Side-chain replacements in a nanobody against an IDEAL domain-containing protein

The site on this IDEAL domain-containing protein from Bacillales posed a mixed chemical problem. Its largely helical surface set hydrophobic side chains beside acids and amides, so a binder had to cover the former while offering partners to polar groups that it cut off from water.

Target sequence: MENYYSYADFMKAMAQTKKITEAEKLLNDIYLDLFLKHVHRSQQVEQLLTLIDEALDNHDQKAFTKYTTQLQILNHEETE

Starting nanobody (VHH) sequence: DVQLVESGGGSVQAGGSLRLSCAASGRNISIRFGAWFRQAPGKEREFVVAINARSGTTSYADSVKGRFTISVDNAKDTVYLQMNSLKPEDTAVYYCAAVILDRGTGIYNLYWGLGTQVTVSS

A model of the two together, with the target as the first chain:
């Protein structure tokens, strides 16, 4: 069984709410934004790990240094 | 809170050997990639060697190939560098670097050690 998340699946779950107050609408919008940011960060990290693997397989030492540095920069931006 | 602690540096005569260790301190961690870099006085830091801790794939700088060997002990969360047939041009501060997974958070990050001096006398 595949665990697959899409924007459409998320929006359907939110729309099933029968009554939504103004505070609940704001909270749902915040959760959607946080969810999308999390997905993008996870995709960026997986891309970097794949690029690092490929750099080693190809003996591309400059790419290894570049992509490991980019991983460090990505994590620093998330903490600021 | 992950820290890399290097040891094993020192002074040796040309032709000698040294073994550097780089221990990763932290709870519930896993090394994904290990690496060594070095910096000689007045020069930029340069790549020496790296290893994929999962597959065992390595890549060595041409200047050290056949003389240096990187390894990882996953049980001790430690990266090693065996340096044989040392030359005066190997004199530098050696820095450990590692991409480490925090298993508790799922976060991968790059960490650097503070460096250890290796001096090779002719």
């Amino acid at each position: 069984m595949e665990n697959y998340y899409s924007y459409a699946d998320f929006m359907k779950a939110m729309a099933q709410t029968k009554k939504i107050t103004e505070a609940e609408k704001l909270l749902n919008d915040i959760y959607l934004d946080l969810f999308l940011k999390h997905v993008h960060r996870s995709q960026q990290v997986e891309q970097l790990l794949t690029l690092i693997d490929e750099a080693l397989d190809n003996h591309d030492q400059k790419a290894f240094t570049k992509y490991t540095t980019q991983l460090q920069i990505l994590n620093h931006e998330e903490t600021e | 809170d992950v820290q890399l602690v290097e040891s094993g540096g020192g002074s040796v005569q040309a032709g000698g050997s040294l073994r550097l260790s780089c221990a990763a301190s932290g709870r519930n961690i896993s090394i994904r990639f290990g690496a060594w870099f070095r910096q000689a006085p007045g020069k930029e830091r340069e790549f020496v060697v790296a290893i994929n801790a999962r597959s065992g794939t390595t890549s060595y700088a041409d200047s050290v190939k056949g003389r240096f060997t990187i390894s990882v002990d996953n049980a001790k969360d430690t990266v090693y560098l065996q340096m044989n047939s040392l030359k005066p041009e190997d004199t530098a501060v050696y820095y450990c670097a590692a991409v480490i997974l925090d298993r508790g958070t799922g976060i991968y990050n790059l960490y650097w050690g503070l460096g250890t001096q290796v001096t090779v006398s002719s």

All structures and effects on binding were a prediction model's presumably reasonable guesses, not measurements. Residues were numbered sequentially along each chain, without an antibody numbering scheme. The starting nanobody met the target through its three binding loops, CDR1 to CDR3, and part of its framework. Each step made one replacement in the baseline, the best design up to that point.

Applied to the starting baseline, V to L at position 99 was predicted to disfavor binding. In CDR3, V99 had rested against target T68 and L71, whereas the leucine variant could not be placed on the target with confidence. Leucine is also hydrophobic but reaches farther, so the space may have suited only the shorter side chain.

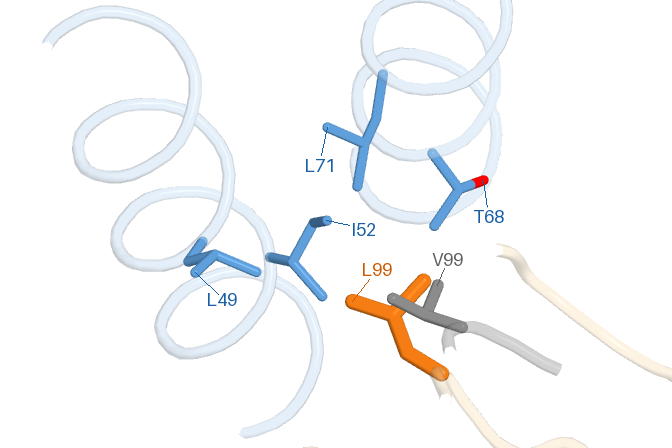
V to L at position 99 is shown with target L49, I52, T68 and L71, with the old side chain gray, the new one orange and target residues blue. Dashes in these pictures mark polar contacts in a single prediction; a bond that most other predictions lack is treated as absent in the text.

As a variant of the baseline, I to R at position 51 was a stronger predicted binder, and the replacement was carried forward. This CDR2 residue only grazed target L56, before and after. Elsewhere, binder T57 gained a hydrogen bond to target D57, suggesting an indirect benefit through the way the loop sat.

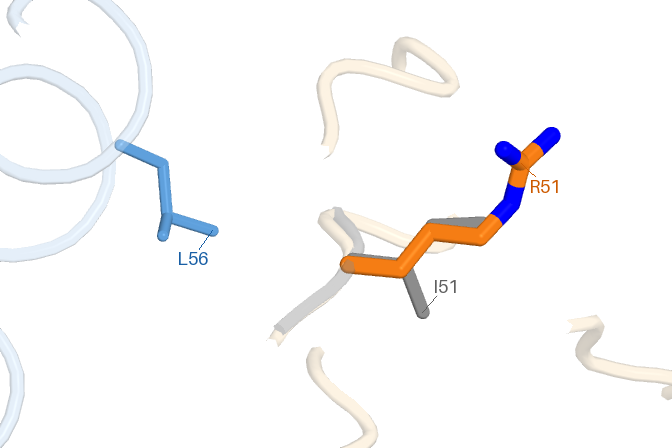
I to R at position 51 is shown with target L56.

With Y to H at position 108, the modelled interaction was essentially undisturbed, and the baseline kept tyrosine. The smaller ring in CDR3 lost contact with target V45 but still lay against L49, and the backbone hydrogen bond to target N75 survived. Binder T57 lost its bond to target D57, and binder V99 its contact with target T68, at no evident net cost.

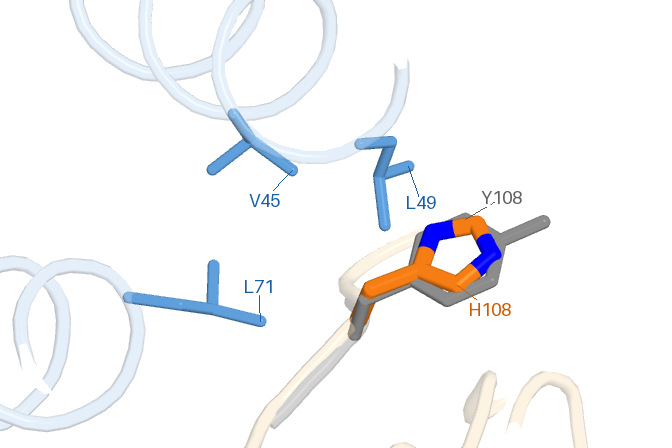
Y to H at position 108 is shown with target V45, L49 and L71.

For the variant with T to I at position 58, predicted affinity declined, so threonine stayed. Either residue at this CDR2 position made only marginal contact with target H59. The neighboring binder S59, however, stopped packing against that histidine, so the bulkier, nonpolar isoleucine may have disturbed the loop locally.

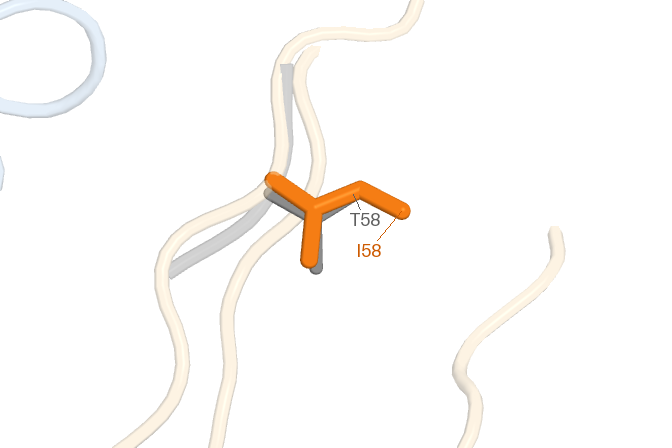
T to I at position 58 is shown, with no target residue near enough to be drawn.

Against the target, the variant with R to N at position 32 performed far worse than the baseline in the prediction. R32 in CDR1 had formed a salt bridge with target D53, and no reliable complex emerged after the replacement. Short, neutral asparagine presumably lacked both the reach and the charge to pair with that acid.

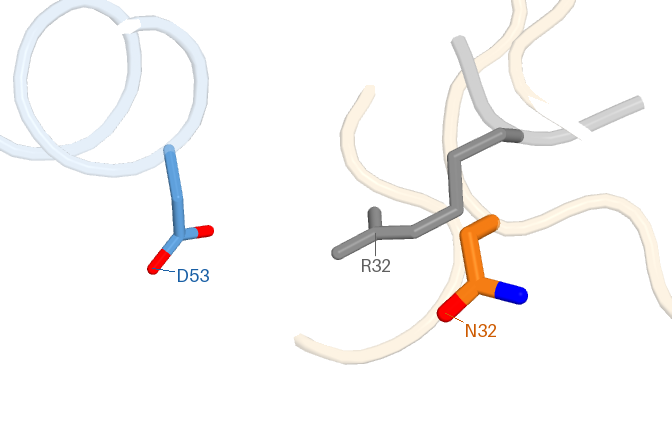
R to N at position 32 is shown with target D53.

It seemed that S to R at position 59 left predicted affinity much lower. The CDR2 serine had hydrogen-bonded to target H59 and Q61 while nestling against the histidine. The arginine variant had no dependable binding arrangement, possibly because a long, positive side chain could not fit where a small hydroxyl had.

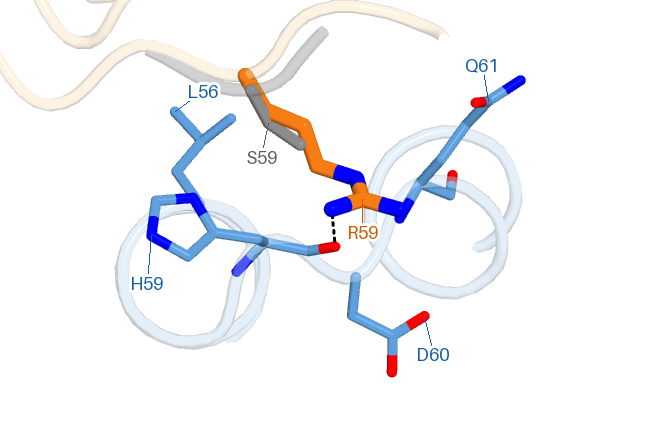
S to R at position 59 is shown with target L56, H59, D60 and Q61.

Applied to the baseline, F to V at position 33 strongly disfavored binding in the model. The CDR1 phenylalanine had lain across target I52, D53, L56 and F64. With valine the placement of the nanobody became uncertain, probably because a small branched side chain could not cover the same patch.

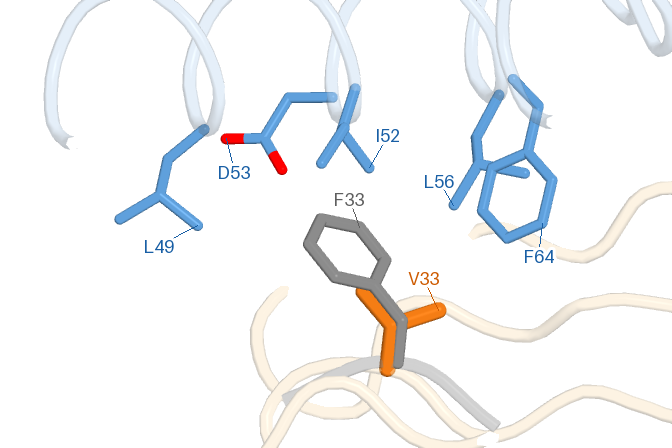
F to V at position 33 is shown with target L49, I52, D53, L56 and F64.

The variant with N to I at position 109 was predicted to be a much weaker binder than the baseline. In CDR3, N109 had both packed against and hydrogen-bonded to target N75. Isoleucine has no side-chain donor or acceptor to offer that amide, which may be why the variant yielded no trustworthy complex.

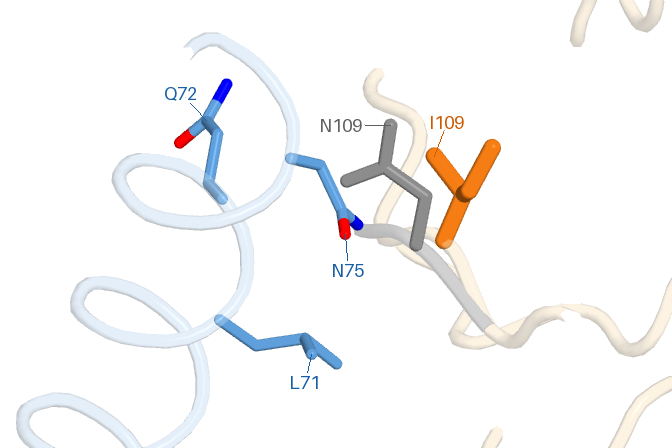
N to I at position 109 is shown with target L71, Q72 and N75.

Due to N to R at position 52, the computed interaction was severely undermined. N52 in CDR2 had hydrogen-bonded to target D53, and the arginine variant could not be positioned reliably. Although a positive charge might appear to suit an acid, arginine was perhaps too long here, particularly with binder R32 already engaging the same residue.

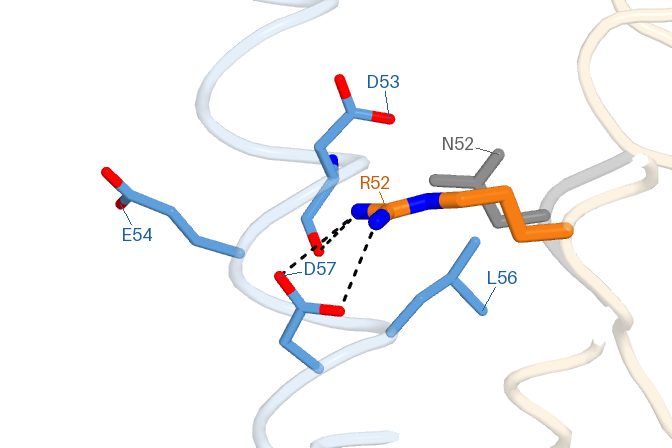
N to R at position 52 is shown with target D53, E54, L56 and D57.

For the variant with L to N at position 110, expected affinity declined sharply. The CDR3 leucine had packed against target T68 and Q72, with its backbone hydrogen-bonded to the latter. Asparagine left the binding geometry unresolved. Because polar residues also present carbon surfaces, leucine plausibly supplied nonpolar packing that an amide could not.

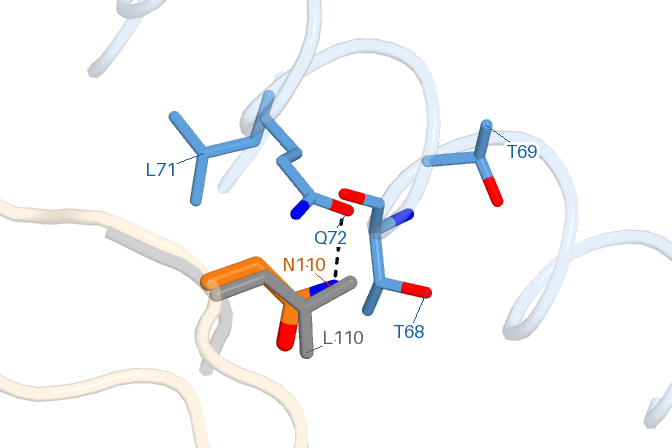
L to N at position 110 is shown with target T68, T69, L71 and Q72.

Against the target, the variant with F to Y at position 33 was predicted to perform better than the baseline, and Y33 was carried forward alongside R51. The ring still lay on target I52, L56 and F64, while tyrosine added hydrogen bonds to target D53 and the backbone of target L49. Its hydroxyl apparently satisfied polar groups at the edge of the hydrophobic patch without sacrificing aromatic packing.

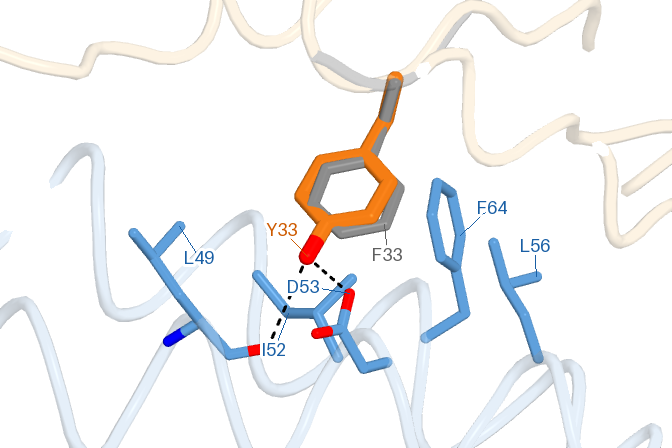
F to Y at position 33 is shown with target L49, I52, D53, L56 and F64.

It appeared that S to D at position 59 left modelled affinity about where it was, and serine was retained. Aspartate kept the packing and hydrogen bond with target H59 but gave up the bond to target Q61. Together with the arginine result, this suggested that a compact polar partner for the histidine was sufficient.

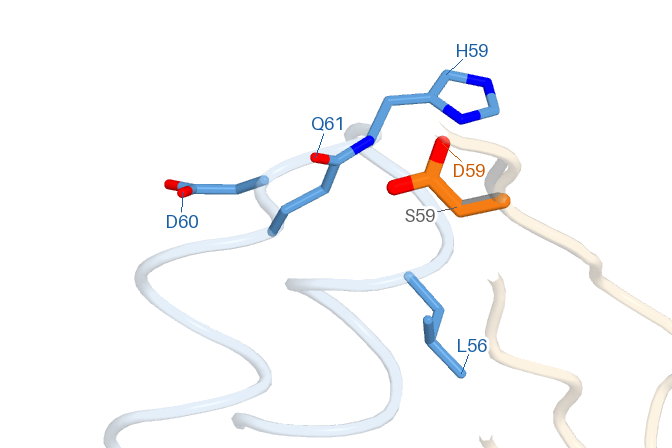
S to D at position 59 is shown with target L56, H59, D60 and Q61.

Applied to the baseline, Y to D at position 33 heavily disfavored predicted binding. Of the tyrosine's contacts, aspartate kept only the packing with target L56, and it brought a negative charge close to target D53. The nanobody shifted: its A35 and A50 left target F64, and its N52 lost the bond to target D53. New contacts of binder R32 with target L49, and binder F37 with target Q61 and F64, did not compensate. Repulsion and loss of the ring probably both contributed.

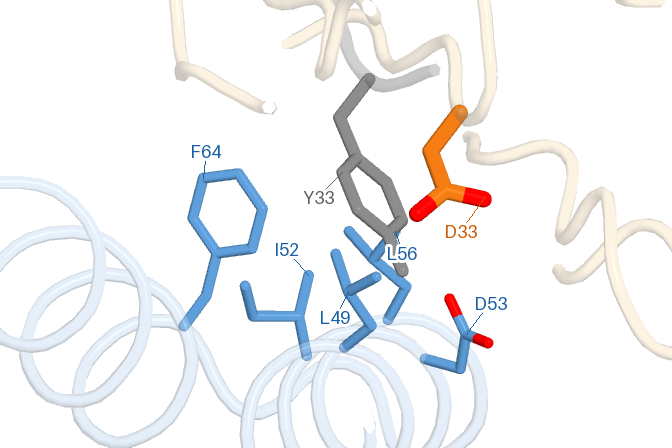
Y to D at position 33 is shown with target L49, I52, D53, L56 and F64.

As a variant of the baseline, N to L at position 109 was a far weaker binder in the model. Leucine still packed against target N75, but the hydrogen bond was gone. Since isoleucine had also fared badly, the likely requirement was a polar partner for that amide, beyond contact alone.

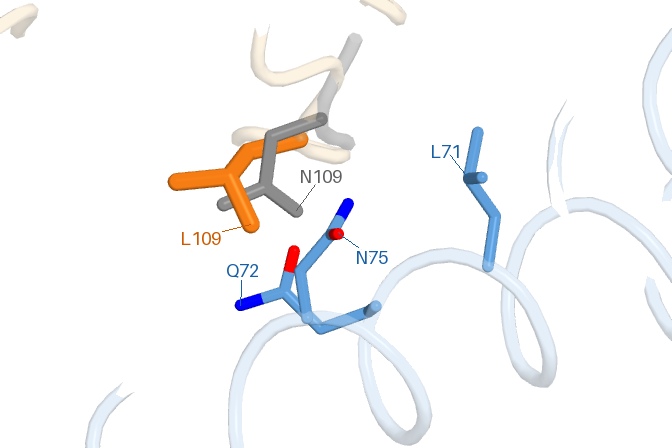
N to L at position 109 is shown with target L71, Q72 and N75.

After Y to F at position 108, the predicted interaction was largely undisturbed, and the baseline was unchanged. Phenylalanine exchanged contact with target V45 for L71, keeping the packing on target L49 and the backbone bond to target N75. As with histidine, the tyrosine hydroxyl seemed dispensable.

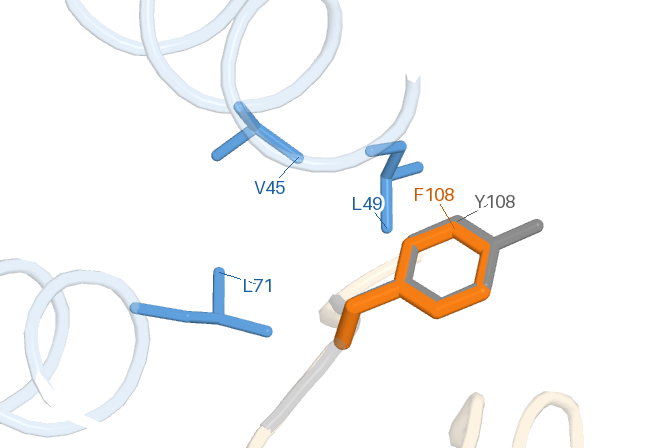
Y to F at position 108 is shown with target V45, L49 and L71.

For the variant with A to Y at position 35, computed affinity fell steeply. The CDR1 alanine had sat against target F64. Tyrosine kept that contact and added packing and a hydrogen bond with target T68, so the contacts did not explain the result. Crowding by the much larger ring was one possibility.

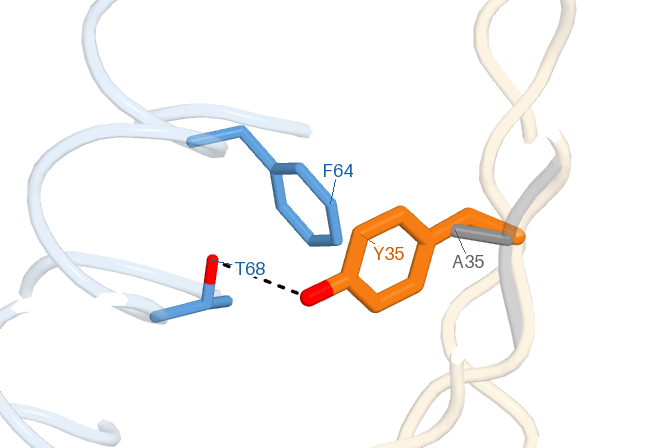
A to Y at position 35 is shown with target F64 and T68.

Against the target, the variant with A to S at position 50 was modelled as performing far worse than the baseline. The methyl group of A50 in CDR2 had touched target F64, and serine gave no convincing bound structure. The size change was small, so the penalty may have come from burying a hydroxyl against a nonpolar ring.

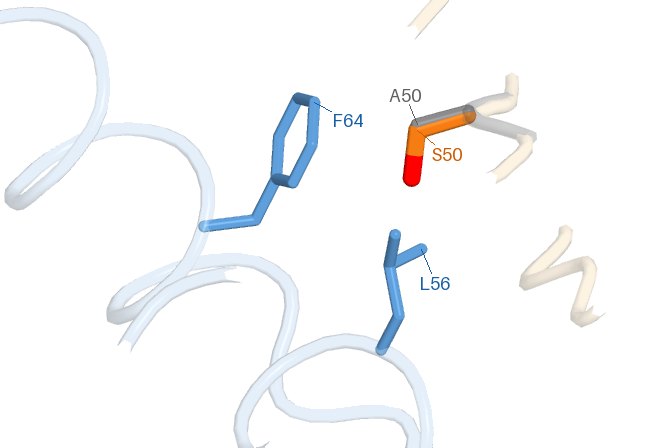
A to S at position 50 is shown with target L56 and F64.

It seemed that R to K at position 32 left predicted affinity lower. Lysine kept the positive charge but lay against target L49 instead of forming the salt bridge with target D53, and binder T57 lost its bond to target D57. Charge alone was apparently insufficient, and the reach and hydrogen-bonding geometry of arginine's guanidinium group probably mattered too.

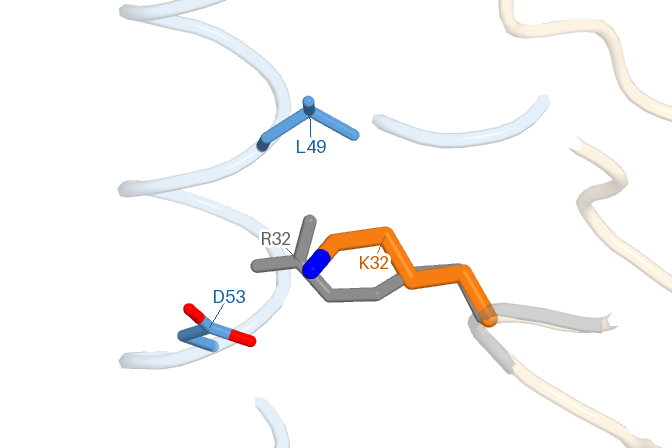
R to K at position 32 is shown with target L49 and D53.

Applied to the baseline, Y to M at position 33 was computed to disfavor binding greatly. No well-defined complex remained to compare with the tyrosine's packing on target I52, L56 and F64 or its bonds to target L49 and D53. Methionine is hydrophobic but flexible, and its result, like those of valine and aspartate, pointed to a need for a flat aromatic ring.

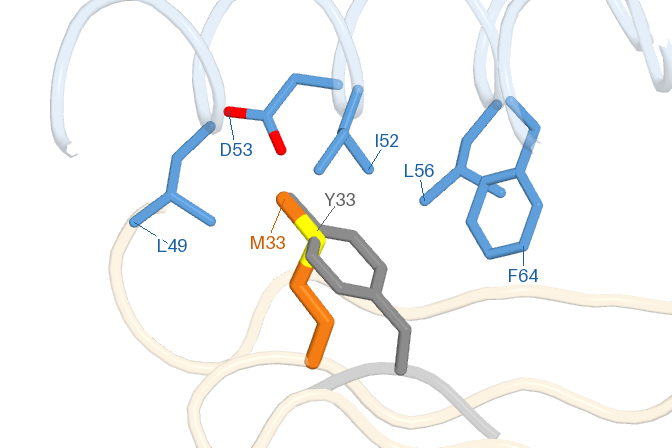
Y to M at position 33 is shown with target L49, I52, D53, L56 and F64.

The best design overall carried I to R at position 51 and F to Y at position 33. It was predicted to bind far better than the starting nanobody, although confidence in its modelled interface was only moderate.

Final nanobody sequence: DVQLVESGGGSVQAGGSLRLSCAASGRNISIRYGAWFRQAPGKEREFVVARNARSGTTSYADSVKGRFTISVDNAKDTVYLQMNSLKPEDTAVYYCAAVILDRGTGIYNLYWGLGTQVTVSS

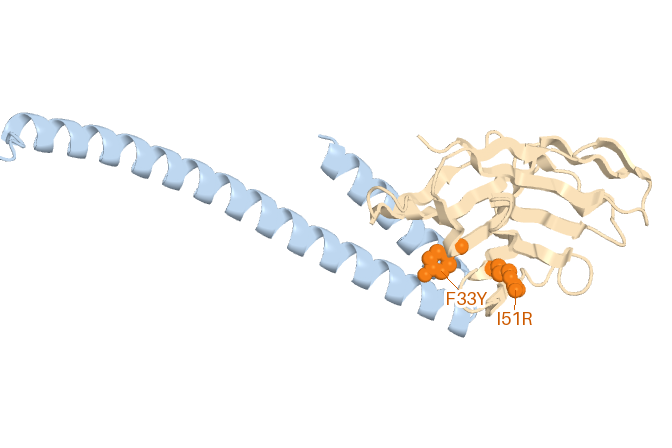
The whole final complex is shown with the target pale blue, the binder pale orange and the side chains that differ from the start as orange spheres.

Overall, the predictions favored an aromatic residue at binder position 33, preferably tyrosine, covering target I52, L56 and F64 while bonding to nearby polar groups. They favored binder R32 and N52 as partners for target D53, and small, nonpolar alanines at positions 35 and 50 against target F64. In CDR3 they preferred V99 and L110 for packing around target T68, and a hydrogen-bonding N109 opposite target N75. Binder R51 appeared to help indirectly, and threonine was preferred to isoleucine at position 58. Position 108 accepted each ring tried, and position 59 either serine or aspartate. Framework F37, F47 and Y60 also touched the target but were never varied.

The predictions argued against an acid or other nonaromatic residue at binder position 33, asparagine or lysine at 32, and arginine at 52 or 59. They likewise disfavored added bulk at 35 or 99, polar side chains at 50 or 110, and purely hydrophobic ones at 109.